# Substitutions in a minibinder against a DUF35 domain-containing protein

The target was a DUF35 domain-containing protein, or possibly one domain of it, from a Deltaproteobacteria bacterium. Its site combined polar loops and strands with a helical surface bearing both nonpolar and charged side chains.

Target sequence: MYDYFVAAMKCLNCGTMSAADSSTNMQTHLRDDASGIELGIGFHFEPLEVREQDIMASSYITTGRVSVDGRTRLLEMWRCPACGHENWARVTITGTELTEFESVVLDRKALESAQFISDGCYLLASKLSGILAQDLMEGRVNPVQVLFERLA

Starting binder, 72 residues: MSKKEVAVEELDKYFEENPEDFGDEAYRDLAKLKAFILSSDDVLEILEAIYDFIQKHPIDMRLFRALMKLLS

Predicted starting complex, target first:
């Protein structure tokens, strides 16, 4: 089971403001009891659910970037329900509270701004580098390093 | 069974276990996806097709991760 991050966000391809619902398919496994609920701004996680090791166990990869303001930022992929474009969002957790969603282009600056990225990024890293997704997933090559080298 | 046949079986199993989540269009698209998986020799094209399918017809992304590991 998985939950959904839900927020009103602008698609960077067509400009449509996506409804804050599950039609964007922004899946998350951050909750221990993930059960198909919608997690929006103001949602509070349990403290253990948002520790670094628990975030990494929940389908995220560390970017190795240290937070400069005490807030944890995750990069998540979402699909525009109007045009189908594959977008990214920066999701911000302050303490245990979900506090911000922002549409972003996945570029080097976006990657530098976040502490975690969805492990769905393995396919993108494989496409950009020609490295087998399995080698990235098993840690023989660092997928985040590949992204830093290949993203604009 | 080949890695491709295992992948097709895992997709079928997910649909069998979650029948209430999918309508006629999802089943038609699944049939096309399975044929493409079995016929293509390009692993990246296969993974992209699976990913696009999952984004149109939501499936737990943990299945996609398992399929990436299997097919790579």
């Amino acid at each position: 089971m998985y939950d959904y991050f839900v927020a009103a966000m602008k698609c960077l391809n067509c400009g449509t403001m996506s409804a804050a619902d599950s039609s964007t398919n922004m899946q998350t496994h951050l909750r221990d009891d993930a059960s198909g609920i919608e997690l929006g701004i103001g949602f509070h996680f349990e403290p253990l659910e948002v520790r670094e090791q628990d975030i990494m166990a929940s389908s995220y990869i560390t970017t190795g970037r240290v937070s400069v303001d005490g807030r944890t930022r995750l990069l998540e992929m979402w699909r525009c329900p109007a045009c189908g474009h594959e977008n990214w969002a920066r999701v911000t957790i302050t303490g245990t509270e979900l506090t911000e969603f922002e549409s972003v282009v996945l570029d080097r600056k976006a990657l530098e701004s976040a502490q975690f990225i969805s492990d769905g990024c393995y396919l993108l890293a494989s496409k950009l580098s020609g490295i087998l997704a399995q080698d990235l997933m098993e840690g023989r090559v660092n997928p985040v390093q590949v992204l830093f080298e290949r993203l604009a | 069974m080949s890695k491709k046949e295992v992948a097709v079986e895992e997709l079928d199993k997910y649909f069998e276990e979650n029948p209430e989540d999918f309508g006629d269009e999802a089943y038609r698209d699944l049939a096309k996806l399975k044929a493409f998986i079995l016929s293509s020799d390009d692993v990246l094209e296969i993974l992209e097709a699976i990913y696009d399918f999952i984004q149109k017809h939501p499936i737990d992304m943990r299945l996609f991760r398992a399929l990436m590991k299997l097919l790579s």

The binder engaged the site through helices 3 and 4 and adjoining loops. All structures and binding changes were computed by a structure prediction model rather than measured. Each variant was made from, and compared with, the best design so far, termed the baseline.

## 1. M61K

Benchmarked against the starting design, M61K ranked far higher for predicted binding. Binder Met61, at the start of helix 4, had packed on target Gln27 and hydrogen-bonded to it through its own backbone. Lysine kept these contacts, packed on target His29 and formed a salt bridge with target Glu76. Pairing a long, positive side chain with this carboxylate probably drove the gain. M61K entered the baseline.

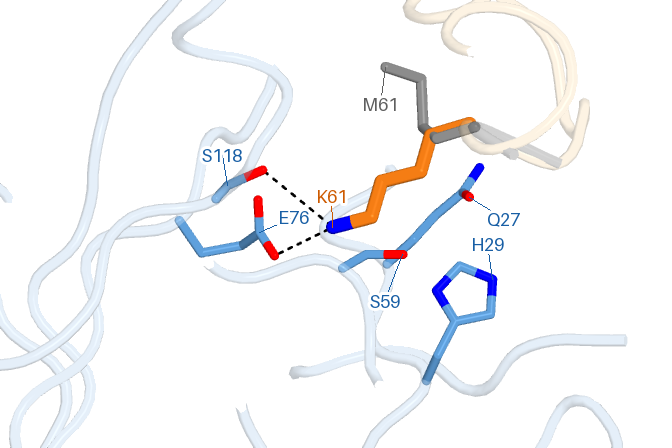
M61K near target Gln27, His29 and Glu76, with the old side chain gray, the new one orange and target residues blue. Dashes in these pictures mark polar contacts in a single prediction; the text counts only contacts that most of the models share.

## 2. S72L

Adding S72L was predicted to make binding much weaker. Like the serine, leucine at the binder's C-terminus packed on target Ala133 and Gln134, but binder Met68 lost contact with target Leu123. The extra bulk may have disturbed the seating of helix 4. Ser72 was retained.

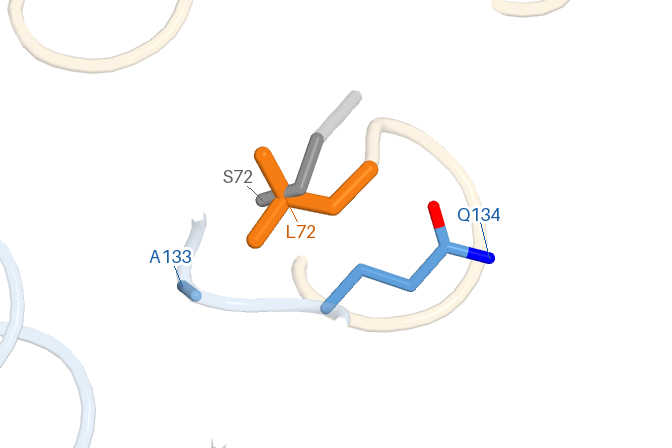
S72L beside target Ala133 and Gln134.

## 3. P58K/R65I

P58K/R65I was likely beneficial for binding relative to the baseline. In the loop before helix 4, Lys58 kept proline's backbone hydrogen bond to target Tyr2, added one to the backbone of target Ser22 and packed on target Asn25. Within the helix, Ile65 still packed on target Asp119 but lacked arginine's salt bridge to it and contact with target Met137. Lysine's reach and ability to donate hydrogen bonds plausibly suited the polar surface, although neither substitution was tested alone. Both joined M61K in the baseline.

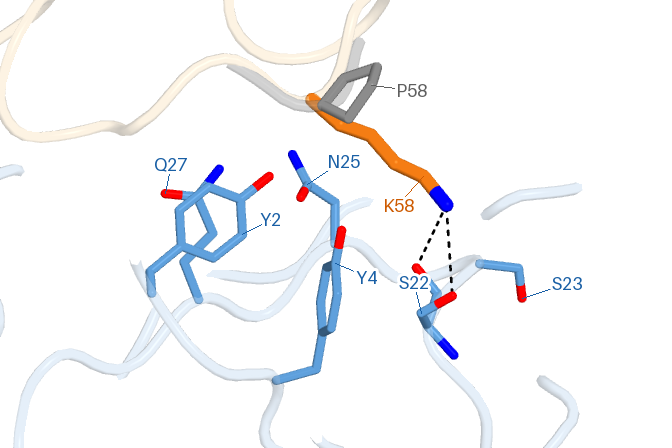
P58K near target Tyr2, Ser22 and Asn25.

## 4. D60I/K69W

With D60I/K69W in place, the binder roughly matched the baseline in predicted binding. Loop residue Ile60 still packed on target Tyr2 and replaced aspartate's hydrogen bond to target His29 with packing. On helix 4, Trp69 extended lysine's packing from target Met137 to Gln134 and Glu138, and hydrogen-bonded to Glu138. Binder Lys61, however, lost its contact with His29. Gains and losses may have cancelled, and neither substitution was kept.

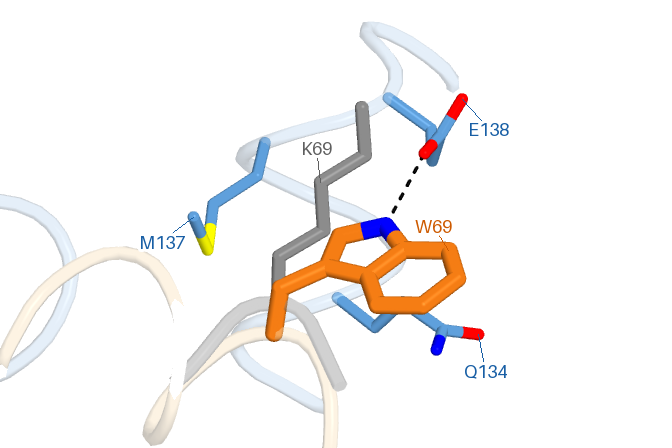
K69W beside target Gln134, Met137 and Glu138.

## 5. I65F

Compared with the baseline, I65F ranked about equally for predicted binding. Binder Ile65 had packed only on target Asp119, whereas the ring also reached target Ser59 and Gly120. Covering more of this largely polar patch with hydrocarbon apparently offered little, and Ile65 stayed.

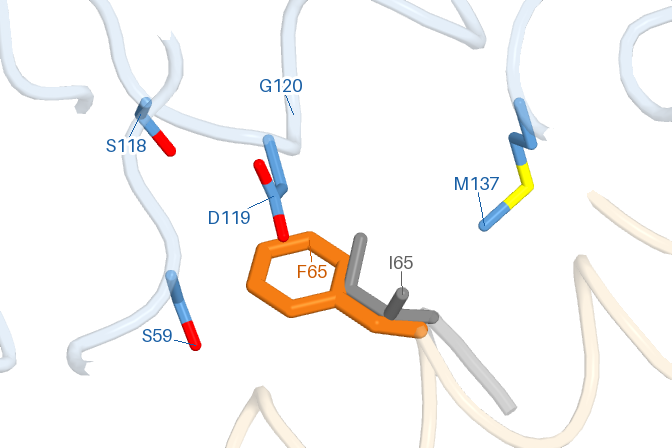
I65F near target Ser59, Asp119 and Gly120.

## 6. K58P/F64I

Adding K58P/F64I was expected to weaken binding. Restoring proline removed the binder's contacts from position 58 to target Ser22 and Asn25. On helix 4, Ile64 made no steady contact, whereas Phe64 had packed on target Leu123. The result was consistent with a useful role for Lys58, but either loss could have contributed. The baseline was unchanged.

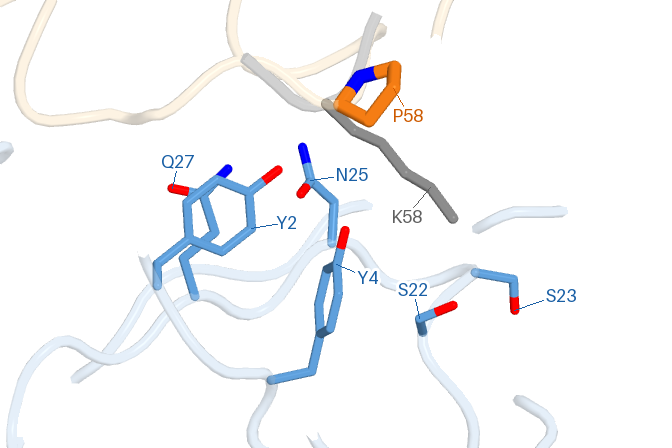
K58P near target Tyr2, Ser22 and Asn25.

## 7. D60Q/K61H

D60Q/K61H was likely detrimental to binding. Binder Gln60 only grazed the target, losing aspartate's hydrogen bond to target His29. His61 packed on target Tyr2 and Gln27 and hydrogen-bonded to target Asp119, but gave up the Glu76 salt bridge and His29 packing. Histidine, shorter and mostly uncharged, was probably a poor stand-in for lysine, though its effect was not isolated. Neither substitution was adopted.

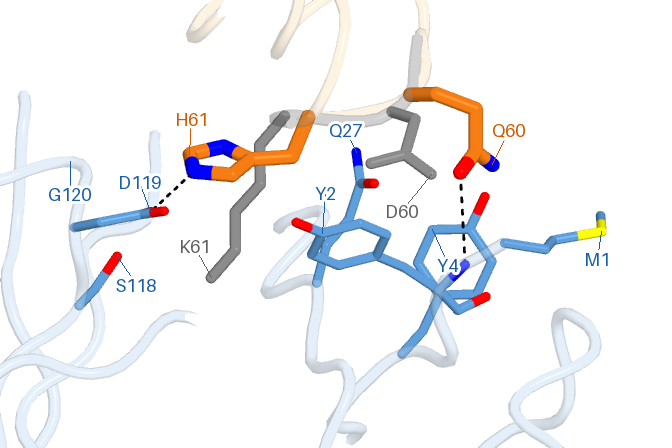
D60Q/K61H near target Tyr2, Gln27 and Asp119.

## 8. F64Q/K69Q

Carrying F64Q/K69Q, the binder was predicted to perform about as well as the baseline. Gln64 scarcely reached target Leu123, although binder Tyr51 regained contact with that residue. Gln69 kept the packing on target Met137 but lost the backbone hydrogen bond to target Gln134. Phenylalanine thus seemed dispensable, which pointed tentatively to K58P as the liability in variant 6. The pair was set aside.

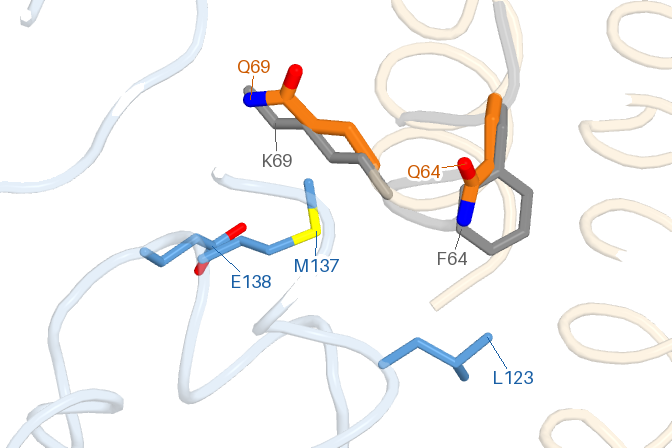
F64Q/K69Q near target Leu123, Met137 and Glu138.

## 9. A66K

Against the baseline, A66K ranked about the same for predicted binding. Neither alanine nor lysine made steady target contact from this helix 4 position, so the added charge presumably had no partner. Ala66 remained.

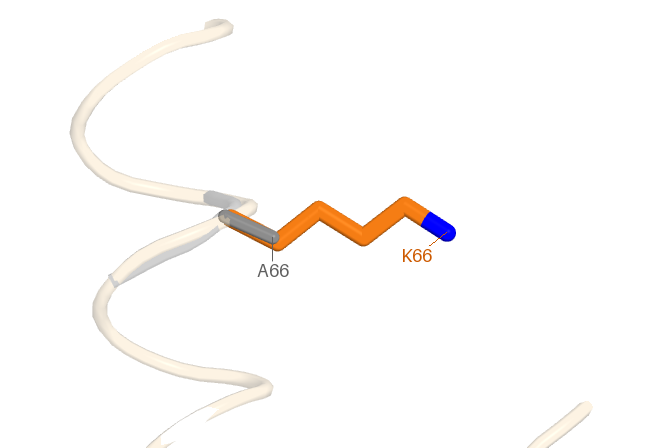
A66K, with no target residue close enough to be drawn.

## 10. K58R

Introducing K58R was expected to leave binding essentially unchanged. Arginine preserved the binder loop's hydrogen bonds to target Tyr2 and Ser22, adding one to the backbone of target Ser23 while losing the packing on Asn25. Either long, basic donor appeared to suit these backbone carbonyls. Lys58 was retained.

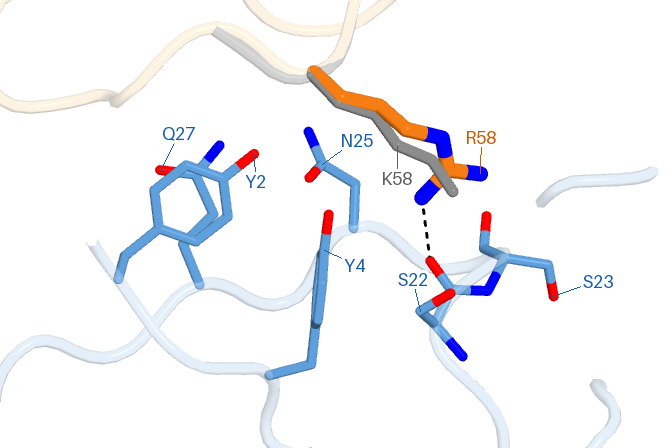
K58R near target Tyr2, Ser22, Ser23 and Asn25.

## 11. K69L

K69L was likely neutral for binding. Leucine kept the binder's backbone hydrogen bond to target Gln134 and spread its packing from target Met137 to Gln134 and Glu138. As with tryptophan, broader contact here brought no evident advantage, and the substitution was not kept.

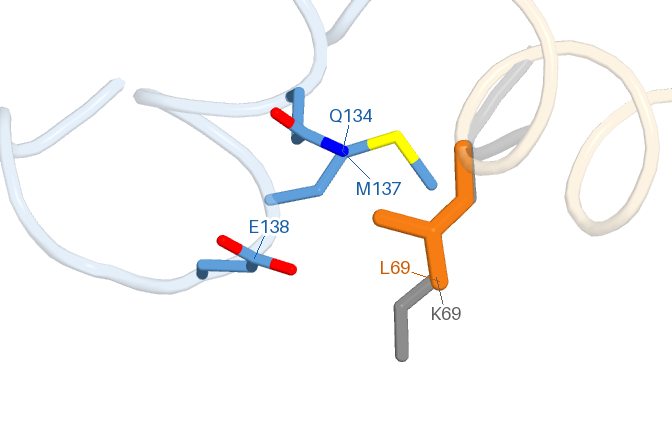
K69L beside target Gln134, Met137 and Glu138.

## 12. D52N

With D52N in place, predicted binding stayed level with the baseline. Binder Asp52, on helix 3, had no steady target contact, and asparagine merely brushed target Arg79. The charge at this peripheral position seemed unimportant, and Asp52 stayed.

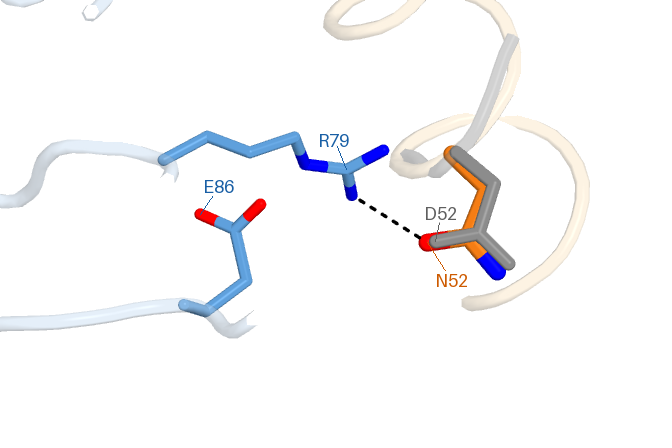
D52N near target Arg79 and Glu86.

## 13. D52E/Q55M

Benchmarked against the baseline, D52E/Q55M ranked about equally for predicted binding. Binder Glu52, like aspartate, made no steady contact. Further along helix 3, Met55 still packed on target Arg79 and replaced glutamine's side-chain hydrogen bond to target Asn25 with packing and a backbone hydrogen bond. A similarly sized nonpolar chain apparently sufficed. Neither substitution was carried forward.

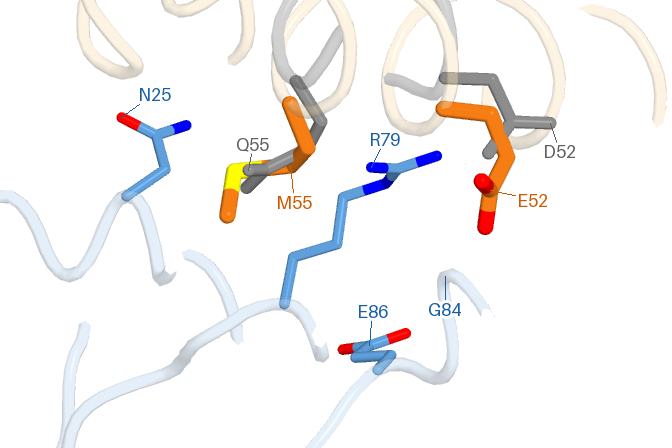
D52E/Q55M near target Asn25, Arg79 and Glu86.

## 14. K61I/F64W

Adding K61I/F64W was predicted to make binding much weaker. Binder Ile61 still contacted target Gln27, but lost lysine's hydrogen bond to that residue's backbone, the His29 packing and the Glu76 salt bridge. Trp64 kept the packing on target Leu123 and also reached Gly120. Losing lysine was the likelier cause, given variants 1 and 7, although crowding by tryptophan could not be excluded. The baseline stood.

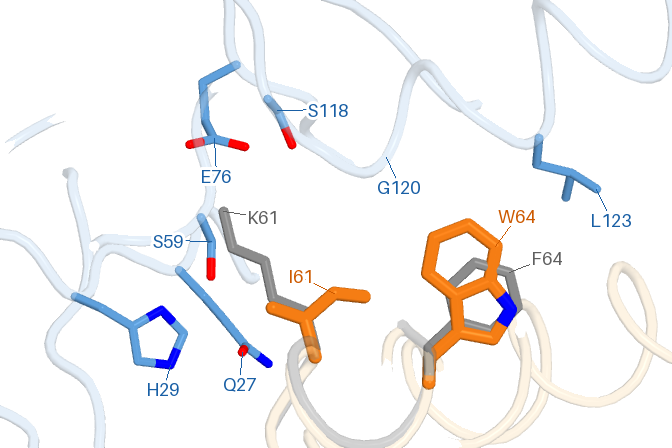
K61I/F64W near target Gln27, His29, Glu76, Gly120 and Leu123.

## 15. S72I

S72I was likely detrimental to binding. Isoleucine packed on the same target residues as serine, Ala133 and Gln134, while binder Lys69 lost its backbone hydrogen bond to Gln134. That bond also vanished in neutral variants, so the contacts did not explain the decline. Together with S72L, the result suggested that bulky nonpolar residues suited the terminus poorly. Ser72 was kept.

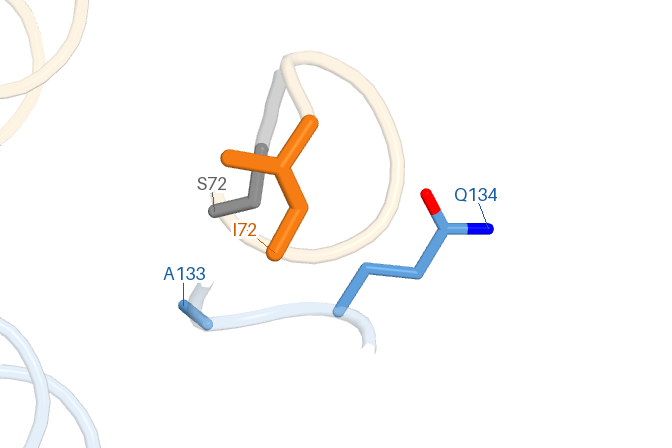
S72I beside target Ala133 and Gln134.

## 16. E48K/M68I

With E48K/M68I in place, the binder fell far short of the baseline in predicted binding. Reversing the charge on helix 3 abolished binder Glu48's salt bridge with target Lys127. On helix 4, Ile68 retained methionine's packing on target Ala133 and Met137 but no longer reached Tyr122 or Leu123. Either loss could have mattered, and both substitutions were discarded.

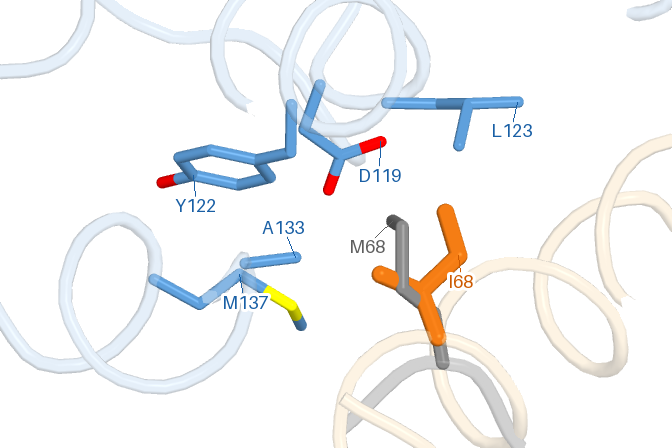
M68I near target Tyr122, Leu123, Ala133 and Met137.

## 17. D60L/K69L

Relative to the baseline, D60L/K69L ranked far lower for predicted binding. Binder Leu69 packed as in variant 11, where it was neutral alone, which implicated D60L. Leu60 packed on target Tyr2 but lost aspartate's hydrogen bond to target His29. Ile60 had also lacked that bond without a net penalty, yet had packed on His29, whereas Leu60 and Gln60 did not. Some contact with the histidine may therefore have been what mattered. The pair was not adopted.

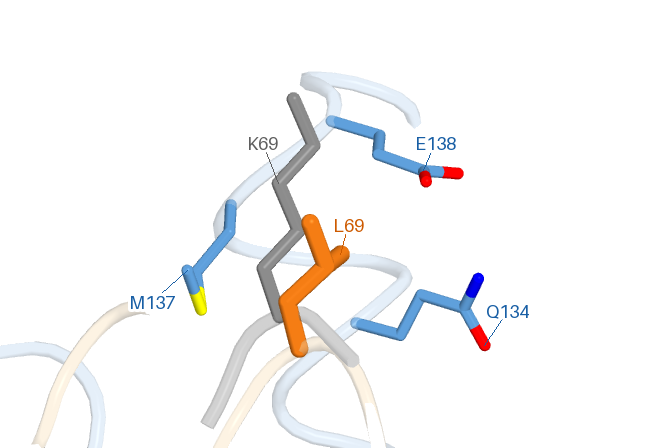
K69L beside target Gln134, Met137 and Glu138.

## 18. R62Q

Adding R62Q was expected to make little difference to binding. Early in binder helix 4, glutamine kept arginine's packing on target His29 and hydrogen-bonded to target Ser59 instead of His29. A positive charge seemed unnecessary here. Arg62 remained in the baseline.

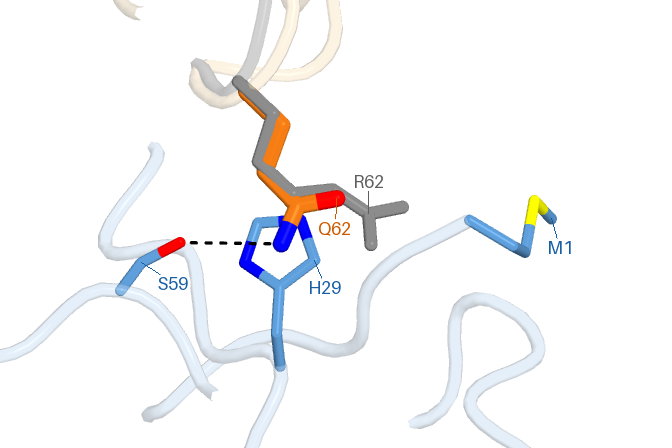
R62Q near target Met1, His29 and Ser59.

## 19. R62Q/M68I

R62Q/M68I was likely to be strongly detrimental to binding. Binder Gln62 packed on target His29, this time without the Ser59 hydrogen bond, and Ile68 again lost target Tyr122 and Leu123. Because R62Q alone was neutral, M68I was the probable cause: the shorter, branched isoleucine apparently could not span the patch that flexible methionine covered. Neither substitution was kept.

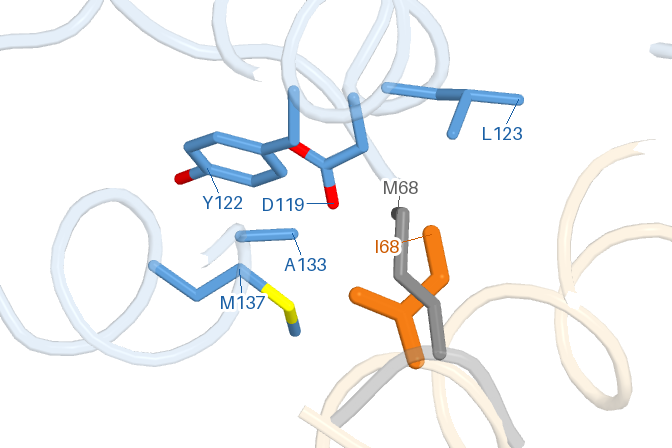
M68I near target Tyr122, Leu123, Ala133 and Met137.

## Final design and preferences of the target

The best design was variant 3, carrying P58K/M61K/R65I. It was predicted to bind far better than the starting design, with a confidently modelled interface.

Final sequence: MSKKEVAVEELDKYFEENPEDFGDEAYRDLAKLKAFILSSDDVLEILEAIYDFIQKHKIDKRLFIALMKLLS

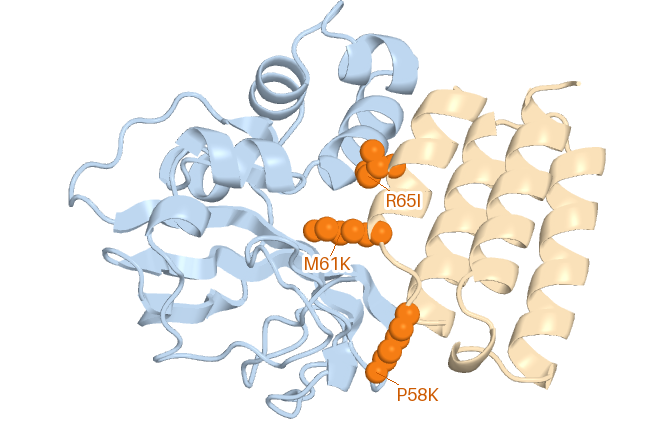
The final complex, with the target pale blue, the binder pale orange and the P58K/M61K/R65I side chains as orange spheres.

The predictions most clearly favored lysine at binder position 61, reaching target Glu76 beside Gln27 and His29, and methionine at 68, spanning target Tyr122, Leu123, Ala133 and Met137. Less directly, they favored lysine or arginine at 58, donating to the target backbone around Ser22, and a residue at 60 that contacted target His29, as aspartate did. Binder Glu48 paired with target Lys127, but its contribution was never isolated. Binder Leu47, Tyr51 and Ile59 also contacted the target and were not varied.

Binder positions 52, 55, 62, 65, 66 and 69 tolerated alternatives, and extra contacts there brought no predicted gain over the final design. The predictions argued against leucine or isoleucine in place of the small, polar Ser72, against isoleucine at 68 and leucine at 60, and against giving up the long, positive side chain at 61.